A Helical Minibinder for an Hpt Domain-Containing Protein from Aliiroseovarius

The most distinctive residue of this site is His56 of the target. Hpt domains are known for a histidine that carries a phosphoryl group in bacterial signalling, and His56 lies in a stretch that resembles that motif. Around it the surface is mixed. Arg54 and Arg57 bring positive charge, Tyr59, Gly60 and Leu61 continue the same helix, and Ile13, Ile16, Thr64 and Ile65 form a largely greasy patch. Lys19, Tyr20, Ser23, His27 and His30 line a neighbouring helix.

The target is an Hpt domain-containing protein, possibly one domain of it: MESTDHTALNDAIISIQAKYLRSLDQHLEHFSNLLTCIDTDQEAAHAIVKIKERAHRIYGLAGTIGLEQLGENAKQVEITAAKLDQATTKSRAQSEELASLVEGLLDYIKDLQHSYLGPSDLLP

The binder is a minibinder of 86 residues, and its first version reads: SDDDDDDEEIEEMFDLMVELMLVLVEAPPLKNVLEKPQEGFDLFLEGYEGEEVEEVKEFFKALSKNAENGDYDKVKELIEEWRKQQ

Here is the predicted structure of the unmutated complex.
């Protein structure tokens, strides 16, 4: 007889995923603030580095806990931010691409949170 | 500041990866579906530097080694000892 059944195991994994997704609230706030900074010459370079760092943190763990698409989305943000960070000339087109990817990542996180978390965890 | 958030996030993600490891040691078939907690946590920690980060990394490596050896009592003992120091 199995020591665990599929229902108990699935519940444990879902609980871990939910806790991870709840922990991302802080990242949502930081990304939103960083997006307002990309449009200013004085703050853009710092914002790009911070976006890269925070996306890397999400990429590092998301796949491990079974949220593979979240990890892939974060990876694309990280790659794009790293390219822009290293560019000699930072074009507006590259900045707009990064902003679009970050907005997509945030929307996806919010969708996952809605799917995984209870009403009290989703309240503002 | 952003730096204060780093310490809290590392601690929270450490706890989460410990929870994942405990699930995986009791359900070996699932272990093949998910990346090892050590590999995921190491990747997460790549964005951080410092002596305390290295200590956390080495501790988690010791946990993973004991879990791989099937010494689950030792894993739980090590976690308990670590938490007493926090």
């Amino acid at each position: 007889m199995e020591s665990t059944d599929h229902t108990a195991l699935n519940d444990a994994i879902i609980s871990i995923q939910a806790k991870y997704l709840r922990s991302l609230d802080q990242h949502l706030e930081h990304f939103s603030n960083l997006l307002t900074c990309i449009d200013t010459d004085q703050e853009a370079a710092h914002a790009i580095v911070k976006i890269k760092e925070r996306a890397h943190r999400i990429y590092g763990l998301a796949g491990t806990i079974g949220l593979e698409q979240l990890g892939e989305n974060a990876k694309q943000v990280e790659i794009t931010a790293a390219k822009l960070d290293q560019a000699t000339t930072k074009s507006r087109a590259q900045s707009e691409e990064l902003a679009s990817l970050v907005e997509g990542l945030l929307d996806y996180i919010k969708d996952l949170q809605h799917s995984y978390l209870g009403p009290s965890d989703l309240l503002p | 500041s952003d730096d204060d958030d780093d310490d809290e996030e590392i601690e929270e993600m450490f706890d989460l990866m410990v929870e994942l490891m405990l699930v995986l040691v009791e359900a070996p078939p699932l272990k093949n579906v998910l990346e090892k907690p050590q590999e995921g946590f190491d990747l997460f920690l790549e964005g951080y530097e410092g002596e305390e980060v290295e200590e956390v990394k080495e501790f988690f490596k010791a946990l993973s080694k004991n879990a791989e050896n099937g010494d689950y009592d030792k894993v739980k003992e090590l976690i308990e000892e670590w938490r007493k120091q926090q």

Its helix 1 lies along the target, with Met13, Leu16, Met17, Leu20 and Val23 against nonpolar surface and acidic residues near the basic side chains. Helix 2 and the loop after it supply Leu43, Phe44, Glu46 and Tyr48 around His56 and Arg57. Every structure and every binding effect described here is computed; none has been measured.

Each design below alters the parent, meaning the best design so far by prediction. A design predicted to bind better becomes the new parent; otherwise the parent stays as it was.

1. The first design is A27H, in the loop after helix 1. Ala27 of the binder packs against Leu9 of the target. Tried in the parent, the change raises binding, per the model, and His27 is carried forward. The new side chain still rests on Leu9. A likely reason is size: histidine has more surface than alanine to lay against the leucine.

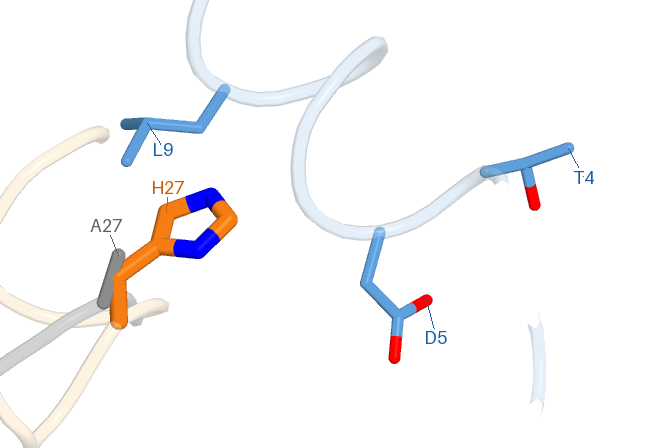
A27H beside Thr4, Asp5 and Leu9 of the target, with the old side chain in gray, the new one in orange and the target's residues in blue. Only one of the repeated predictions is pictured each time, with dashes for its possible hydrogen bonds; the text goes by what most predictions agree on, which may be fewer bonds.

2. The next design is M17L + L20F + P29Q. In helix 1, Met17 packs on the target's Leu61 and Leu20 on its Ile16; Pro29, in the loop, has no steady contact with the target. The combined change is predicted to hurt binding, so the parent keeps all its residues. Leu17 still meets Leu61, and Phe20 reaches Ile16, Thr64 and Ile65, so the direct contacts do not explain the result. Binder Glu35 now sits close to Glu68 of the target, and repulsion between these like charges may contribute.

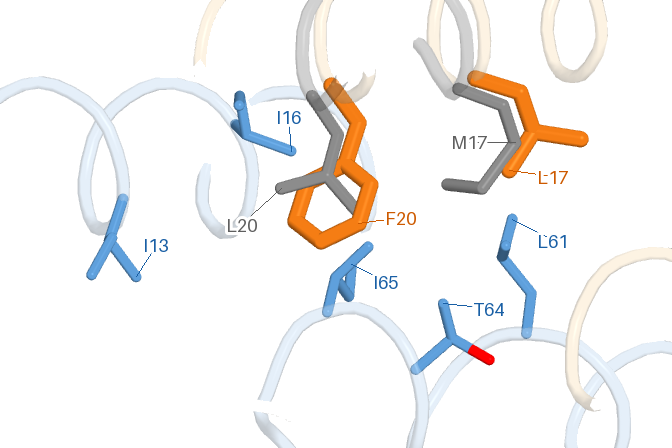
M17L and L20F near Ile13, Ile16, Leu61, Thr64 and Ile65 of the target.

3. This design is D6L + E19D + L20F, all in helix 1. Asp6 forms a salt bridge with the target's Arg57, Glu19 pairs with Lys19 and packs on Ile16, and Leu20 packs on Ile16. Placed together in the parent, the changes are predicted to shift binding favorably, and all of them are carried forward. Leu6 now packs on Arg57, Asp19 keeps the salt bridge to Lys19, and Phe20 lies against Ile13, Thr64 and Ile65. Asp5 also pairs with Arg54 and Arg57, while Tyr48 loses its contacts with Arg57 and Glu46 its hydrogen bond to His56. The larger aromatic ring at position 20 probably covers more of the greasy patch, but L20F also appears in the previous, less favored design, so no single change earns the credit.

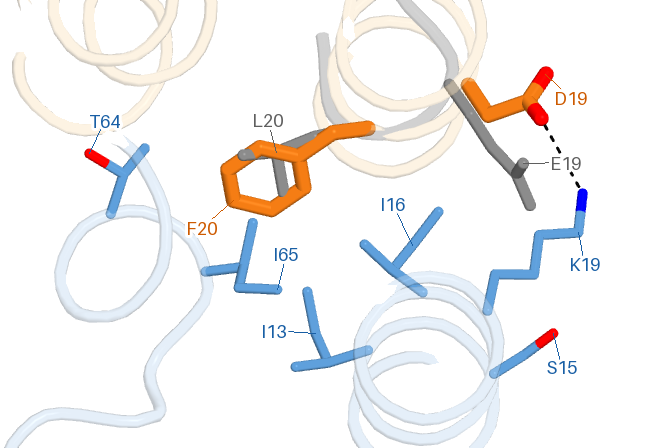
E19D and L20F near Ile13, Ser15, Ile16, Lys19, Thr64 and Ile65 of the target.

4. Now the design is D5E + L16I + L30P. Asp5, near the start of helix 1, forms salt bridges with the target's Arg54 and Arg57. Leu16, at mid-helix, packs on Ile16, Lys19 and Tyr20, and Leu30, in the loop, has no steady contact. With these changes binding rises, per the model, and the parent takes up all of them. Glu5 keeps its salt bridge to Arg54 and adds packing on Gln26 and His30 and a hydrogen bond to His30. Ile16 of the binder still packs on Lys19 and Tyr20, and Pro30 remains without steady contact. Glutamate has the same charge as aspartate on a longer side chain, which may account for the added reach at position 5, though the share of each change is unknown.

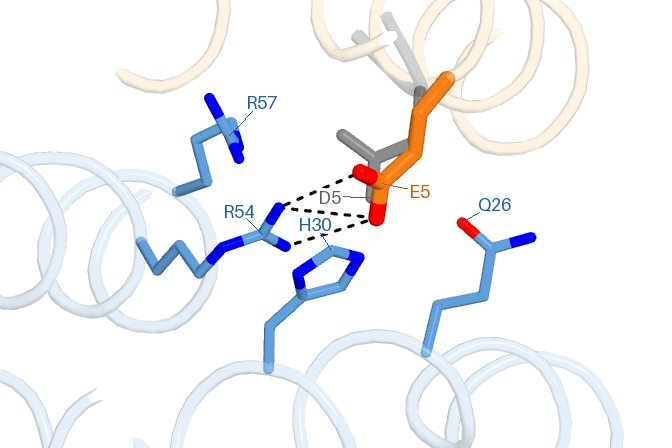
D5E near Gln26, His30, Arg54 and Arg57 of the target.

5. Next comes E9D + F20L + V23I, again all in helix 1. Glu9 hydrogen-bonds to the target's His27 and pairs with Arg57; Phe20 packs on Ile13, Ile16, Thr64 and Ile65; Val23 packs on Ala12 and Ile13. The combined change is predicted to hurt binding badly, and the parent is unchanged. Asp9 keeps its polar partners and adds Arg54, and Ile23 packs on Ala12 and Ile16, but Leu20 only grazes the surface that Phe20 covers. The smaller, non-aromatic side chain plausibly leaves the patch less well filled, although the changes were not separated.

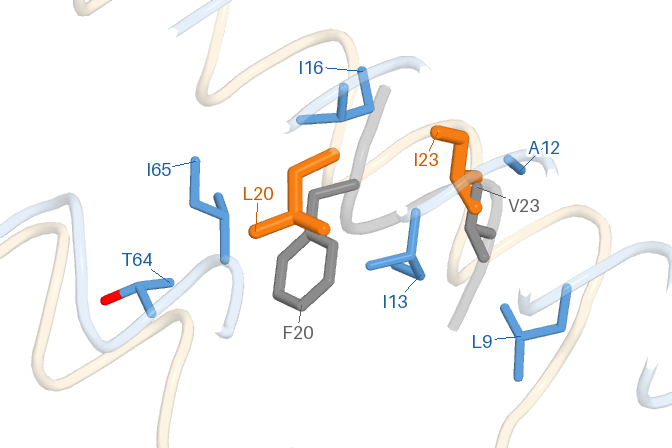
F20L and V23I near Leu9, Ala12, Ile13, Ile16, Thr64 and Ile65 of the target.

6. The sixth design is a single change, D19F. Asp19, in helix 1, forms a salt bridge with Lys19 of the target. Placed in the parent, the change is predicted to shift binding unfavorably, and Asp19 stays. Phe19 packs on the target's Ile16 instead. Here the effect belongs to one substitution, and the likely reason is that the new nonpolar contact does not repay the lost charge pairing with the lysine.

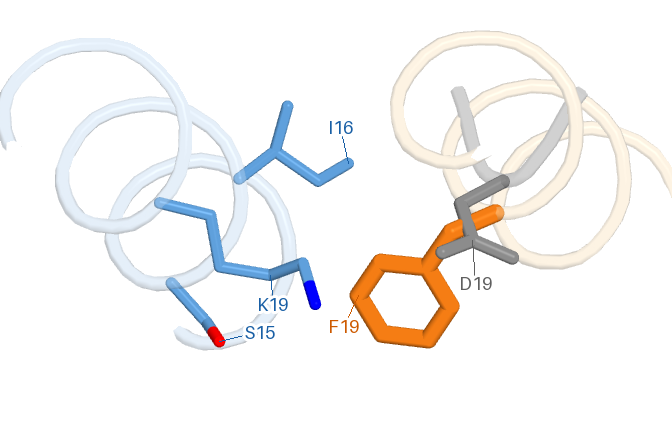
D19F near Ser15, Ile16 and Lys19 of the target.

7. Another single change follows, F44Y, in helix 2. Phe44 packs on the target's Arg57 and Leu61. Tried in the parent, it leaves binding about where it was, per the model, and the parent keeps Phe44. Tyr44 packs on the same residues. Elsewhere, Glu5 loses its salt bridge to Arg54 and Leu6 its packing on Arg57, with no clear predicted cost. Tyrosine keeps the aromatic ring and adds only a hydroxyl, which fits a neutral result.

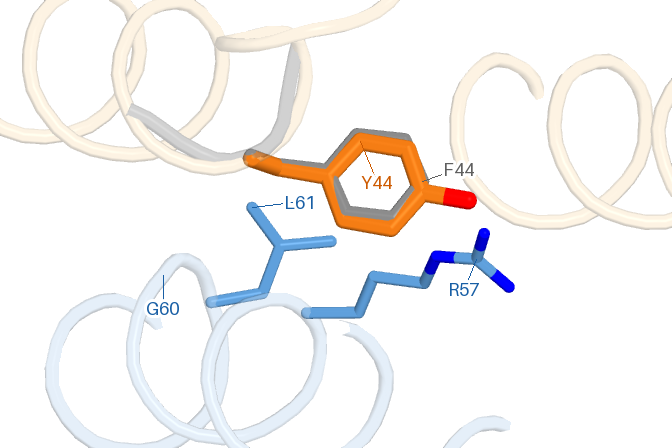
F44Y near Arg57, Gly60 and Leu61 of the target.

8. This design is E5Q + M13E + V23P, spread along helix 1. Glu5 packs on Gln26 and His30, hydrogen-bonds to His30 and pairs with Arg54; Met13 packs on Tyr20 and Leu61; Val23 packs on Ala12 and Ile13. The set of changes is predicted to be strongly harmful to binding, and none is kept. Gln5 now hydrogen-bonds to Gln26 but has no salt bridge. Glu13 gains polar contacts with His27 and Arg57 and still touches Leu61, while Pro23 packs on Ala12 and Ile16. Proline is a poor fit inside a helix, so V23P may be a large part of the loss, but nothing here isolates it.

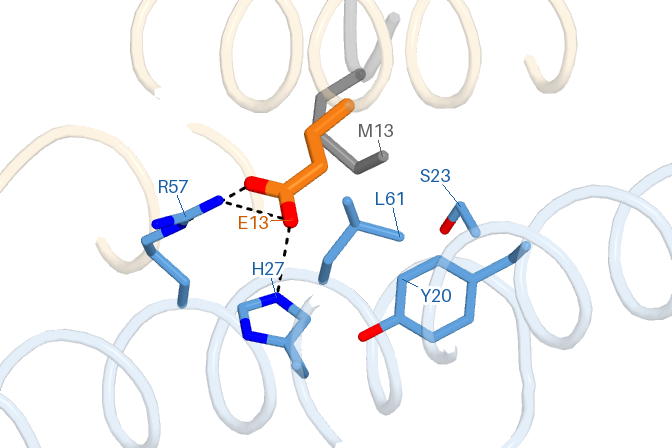
M13E near Tyr20, Ser23, His27, Arg57 and Leu61 of the target.

9. The design M13N + V23A + L43N touches both helices. Met13 packs on Tyr20 and Leu61, and Val23 on Ala12 and Ile13. Leu43, in helix 2, packs on His56, Tyr59 and Gly60, and its backbone hydrogen-bonds to His56. Placed in the parent, the changes are predicted to shift binding very unfavorably, and the parent stands. Asn13 keeps only Leu61, and Ala23 merely skims Leu9, Ala12 and Ile16. Asn43 retains the backbone hydrogen bond but loses the packing. Smaller or more polar side chains probably cover this nonpolar surface poorly, though a single combined design cannot rank the changes.

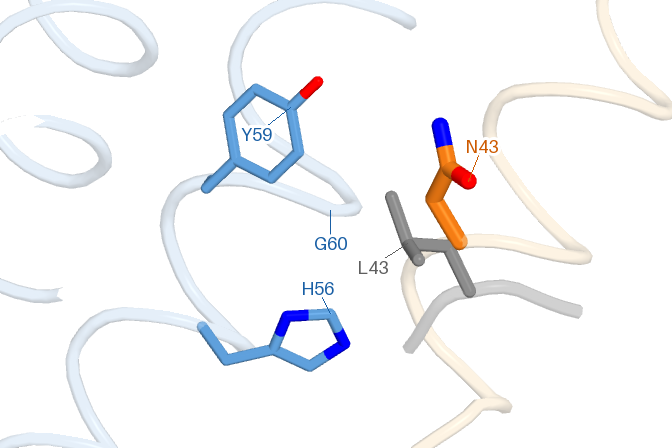
L43N near His56, Tyr59 and Gly60 of the target.

10. Next is I16W + D19I + F20Q, a cluster in the middle of helix 1. Ile16 of the binder packs on Lys19 and Tyr20, Asp19 pairs with Lys19, and Phe20 packs on Ile13, Ile16, Thr64 and Ile65. Tried together, they make binding drop sharply, per the model, and the parent is retained. The predicted placement of the binder is too uncertain for any new contact to be read. One plausible factor is that polar glutamine suits the greasy patch less well than phenylalanine does.

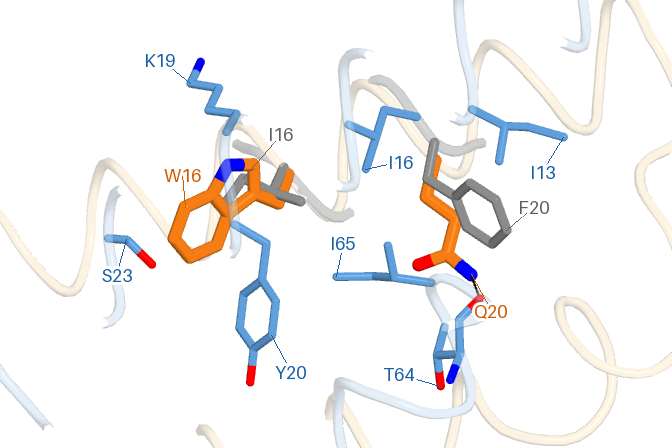
I16W and F20Q near Ile13, Ile16, Lys19, Tyr20, Ser23, Thr64 and Ile65 of the target.

11. The design here is E5R + M17Q + F41Y. Glu5 pairs with Arg54 and contacts Gln26 and His30, Met17 packs on Leu61, and Phe41, in helix 2, only brushes Leu61. The combined change is predicted to hurt binding severely, and the parent keeps its residues. Arg5 still packs on and hydrogen-bonds to His30 but now sits near Arg54 of the target. Gln17 and Tyr41 meet Leu61 much as before. Swapping attraction for repulsion at Arg54 is a likely contributor, with the other changes not ruled out.

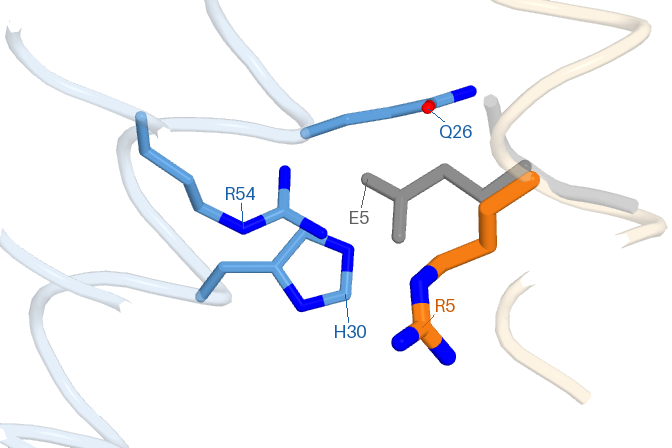
E5R near Gln26, His30 and Arg54 of the target.

12. This one is E12Q + M13Y + F20Y, all in helix 1. Glu12 packs on the target's Ser23, Met13 on Tyr20 and Leu61, and Phe20 on Ile13, Ile16, Thr64 and Ile65. Placed in the parent, the changes are predicted to shift binding strongly the wrong way, so none is adopted. Yet Gln12 still packs on Ser23, Tyr13 keeps its neighbours and adds a hydrogen bond to His27, and the side chain of Tyr20 in the binder hydrogen-bonds to the backbone of Thr64 while packing on Ile13, Ile16 and Ile65. These contacts do not explain the size of the drop; a hydroxyl placed against a mostly nonpolar patch may be part of it.

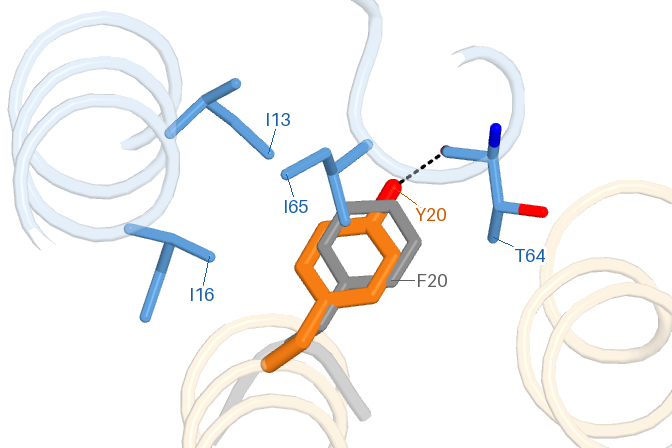
F20Y near Ile13, Ile16, Thr64 and Ile65 of the target.

13. The thirteenth design is E12D + F20V + E46K. Glu12 packs on Ser23, and Phe20 on Ile13, Ile16, Thr64 and Ile65. Glu46, in the loop after helix 2, packs on and hydrogen-bonds to His56. With these changes binding falls far, per the model, and the parent is unchanged. Asp12 still packs on Ser23, but Val20 reaches only Ile16, and Lys46 just grazes His56. The loss of bulk at position 20 is a reasonable partial explanation, shared to an unknown degree with the change beside His56.

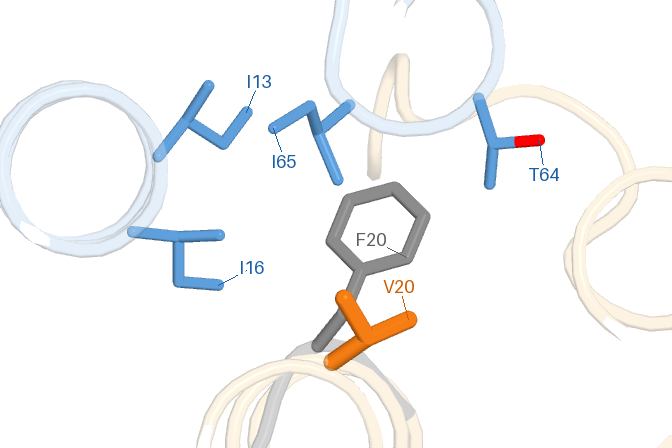
F20V near Ile13, Ile16, Thr64 and Ile65 of the target.

14. Here a single change, E12L, is made in helix 1. Glu12 packs on Ser23 of the target. The change is predicted to be about neutral for binding, and the parent keeps Glu12. Leu12 packs on the same serine. Since a charged and a nonpolar side chain give much the same prediction, the charge at this position probably contributes little.

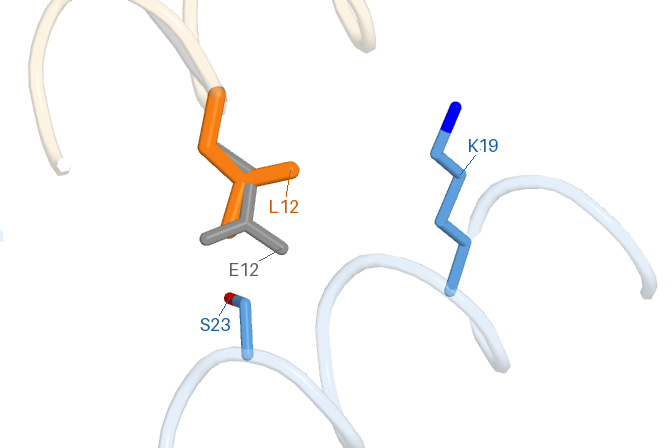
E12L near Lys19 and Ser23 of the target.

15. The next design is M13Q + V23I + Y48H. Met13 packs on Tyr20 and Leu61, Val23 on Ala12 and Ile13, and Tyr48, in the loop after helix 2, packs on and hydrogen-bonds to Arg57. Placed in the parent, the changes are predicted to leave binding roughly where it was, and they are not carried forward. Gln13 keeps its neighbours and adds a hydrogen bond to Ser23, Ile23 packs on Ala12 and Ile16, and His48 barely reaches Arg57. The gain at position 13 may offset the loss at 48, but a neutral sum can hide effects of either sign.

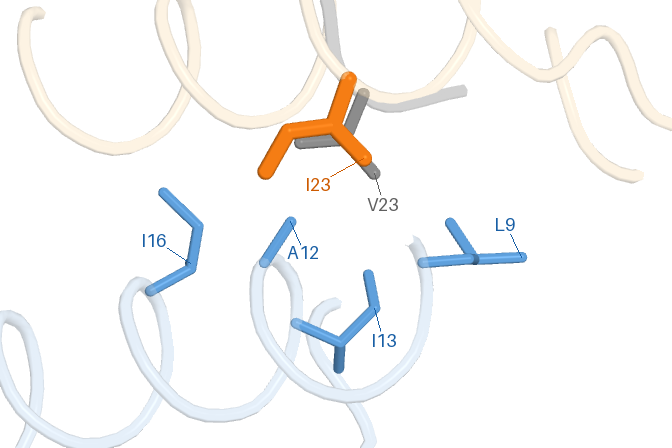
V23I near Leu9, Ala12, Ile13 and Ile16 of the target.

16. This design is I10L + H27N + S64K. Ile10, in helix 1, and Ser64, in helix 3, have no steady contact with the target; His27 packs on Leu9. Tried together, they send binding sharply down, per the model, and the parent stays. Asn27 still packs on Leu9, and the new residues at 10 and 64 remain without steady contact. Tyr48 loses its hydrogen bond to Arg57. The contacts give too little to explain so large an effect, and the cause is left open.

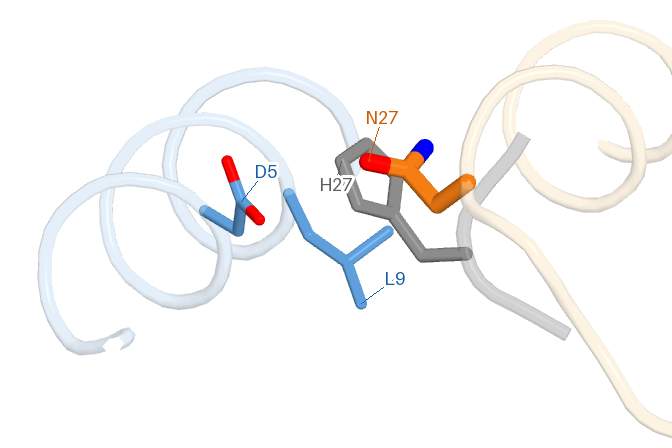
H27N near Asp5 and Leu9 of the target.

17. The changes are now V23A + G47S + Y48M. Val23 packs on Ala12 and Ile13, Gly47 has no steady contact, and Tyr48 packs on and hydrogen-bonds to Arg57. Together they are predicted to hurt binding greatly, and the parent is kept. Ala23 only skims Leu9, Ala12 and Ile16, Ser47 brushes His56 and Arg57, and Met48 has no steady partner. Leu43 and Glu46 also lose their packing on His56. Alanine's small side chain probably fills the space near Ala12 less well, though the loop changes may matter as much.

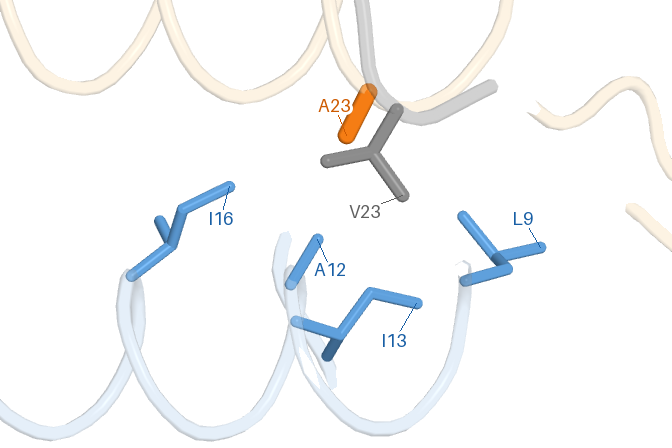
V23A near Leu9, Ala12, Ile13 and Ile16 of the target.

18. A single change, E9F, comes next in helix 1. Glu9 hydrogen-bonds to His27 and forms a salt bridge with Arg57. Placed in the parent, it is predicted to leave binding about the same, and Glu9 remains. Phe9 packs on Leu24, His27 and Arg57. Nearby, Glu5 exchanges its hydrogen bond to His30 for one to His27. The aromatic packing seems to make up for the lost charge pairing.

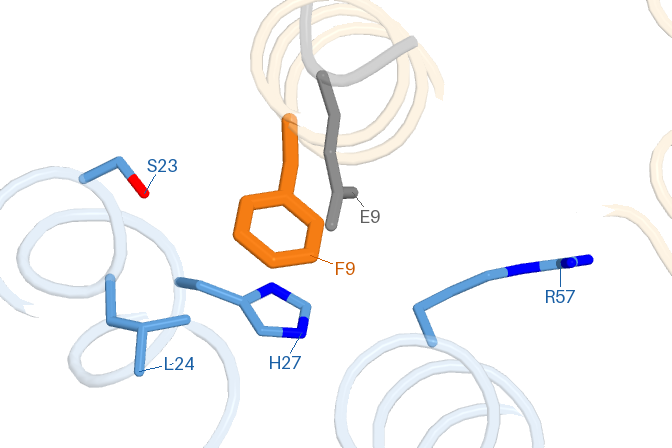
E9F near Ser23, Leu24, His27 and Arg57 of the target.

19. The design M13I + I16V + E46A combines helix 1 with the loop by His56. Met13 packs on Tyr20 and Leu61, Ile16 of the binder on Lys19 and Tyr20, and Glu46 packs on and hydrogen-bonds to His56. With these changes binding drops heavily, per the model, and the parent is left as it was. Ile13 and Val16 keep the same neighbours, but Ala46 only grazes His56, and Phe20 loses its packing on Ile13. Alanine's side chain cannot hydrogen-bond, so the lost link to His56 may be part of the cost.

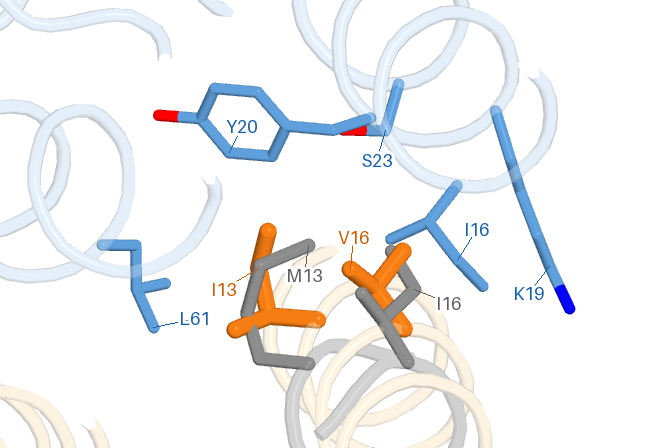
M13I and I16V near Ile16, Lys19, Tyr20, Ser23 and Leu61 of the target.

The best design by prediction is therefore the parent left by the fourth design. It carries D5E, D6L, L16I, E19D, L20F, A27H and L30P, and is predicted to bind far better than the starting version: SDDDELDEEIEEMFDIMVDFMLVLVEHPPPKNVLEKPQEGFDLFLEGYEGEEVEEVKEFFKALSKNAENGDYDKVKELIEEWRKQQ

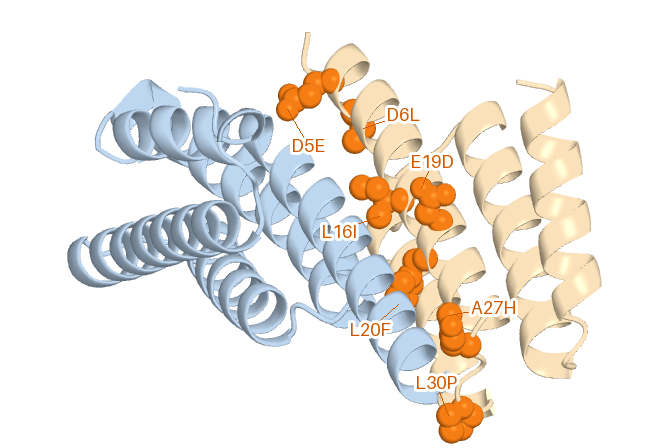
The whole final complex, with the target in pale blue, the binder in pale orange, and the side chains that differ from the start as orange spheres.

What this target wants from a binder, as far as the predictions go, is a helix with a greasy face and well-placed acids, supported by a second helix and loop around His56. At position 20 they favor phenylalanine against Ile13, Ile16, Thr64 and Ile65. Leucine, valine, tyrosine and glutamine there all appear in strongly disfavored designs, though always with other changes. Position 23 seems to want a modest nonpolar side chain: valine is kept, isoleucine gives mixed results in company, and alanine and proline occur only in disfavored sets.

The clearest charge lesson is at position 19, where an acid faces Lys19; replacing it with phenylalanine is unfavorable on its own. At position 5, glutamate suits Arg54 and His30, and a positive charge there is best avoided, although that evidence comes from a combined design. Positions 9 and 12 are more forgiving, since phenylalanine and leucine respectively are predicted to be neutral as single changes.

Position 13 accepts methionine, and glutamine in one neutral combination; its other replacements come only in disfavored company. Around His56 and Arg57, the predictions favor keeping leucine at 43, glutamate at 46 and an aromatic ring at 44, where phenylalanine and tyrosine are about equal. Tyr48 makes good contacts, yet histidine is tolerated there in one mixed design. In the loop, histidine at 27 is favored over alanine by a single change.

The things to avoid are a shrunken or polar side chain against the isoleucine patch, proline within helix 1, and positive charge beside Arg54. Where changes were made together, these remain working guesses, best tested one substitution at a time.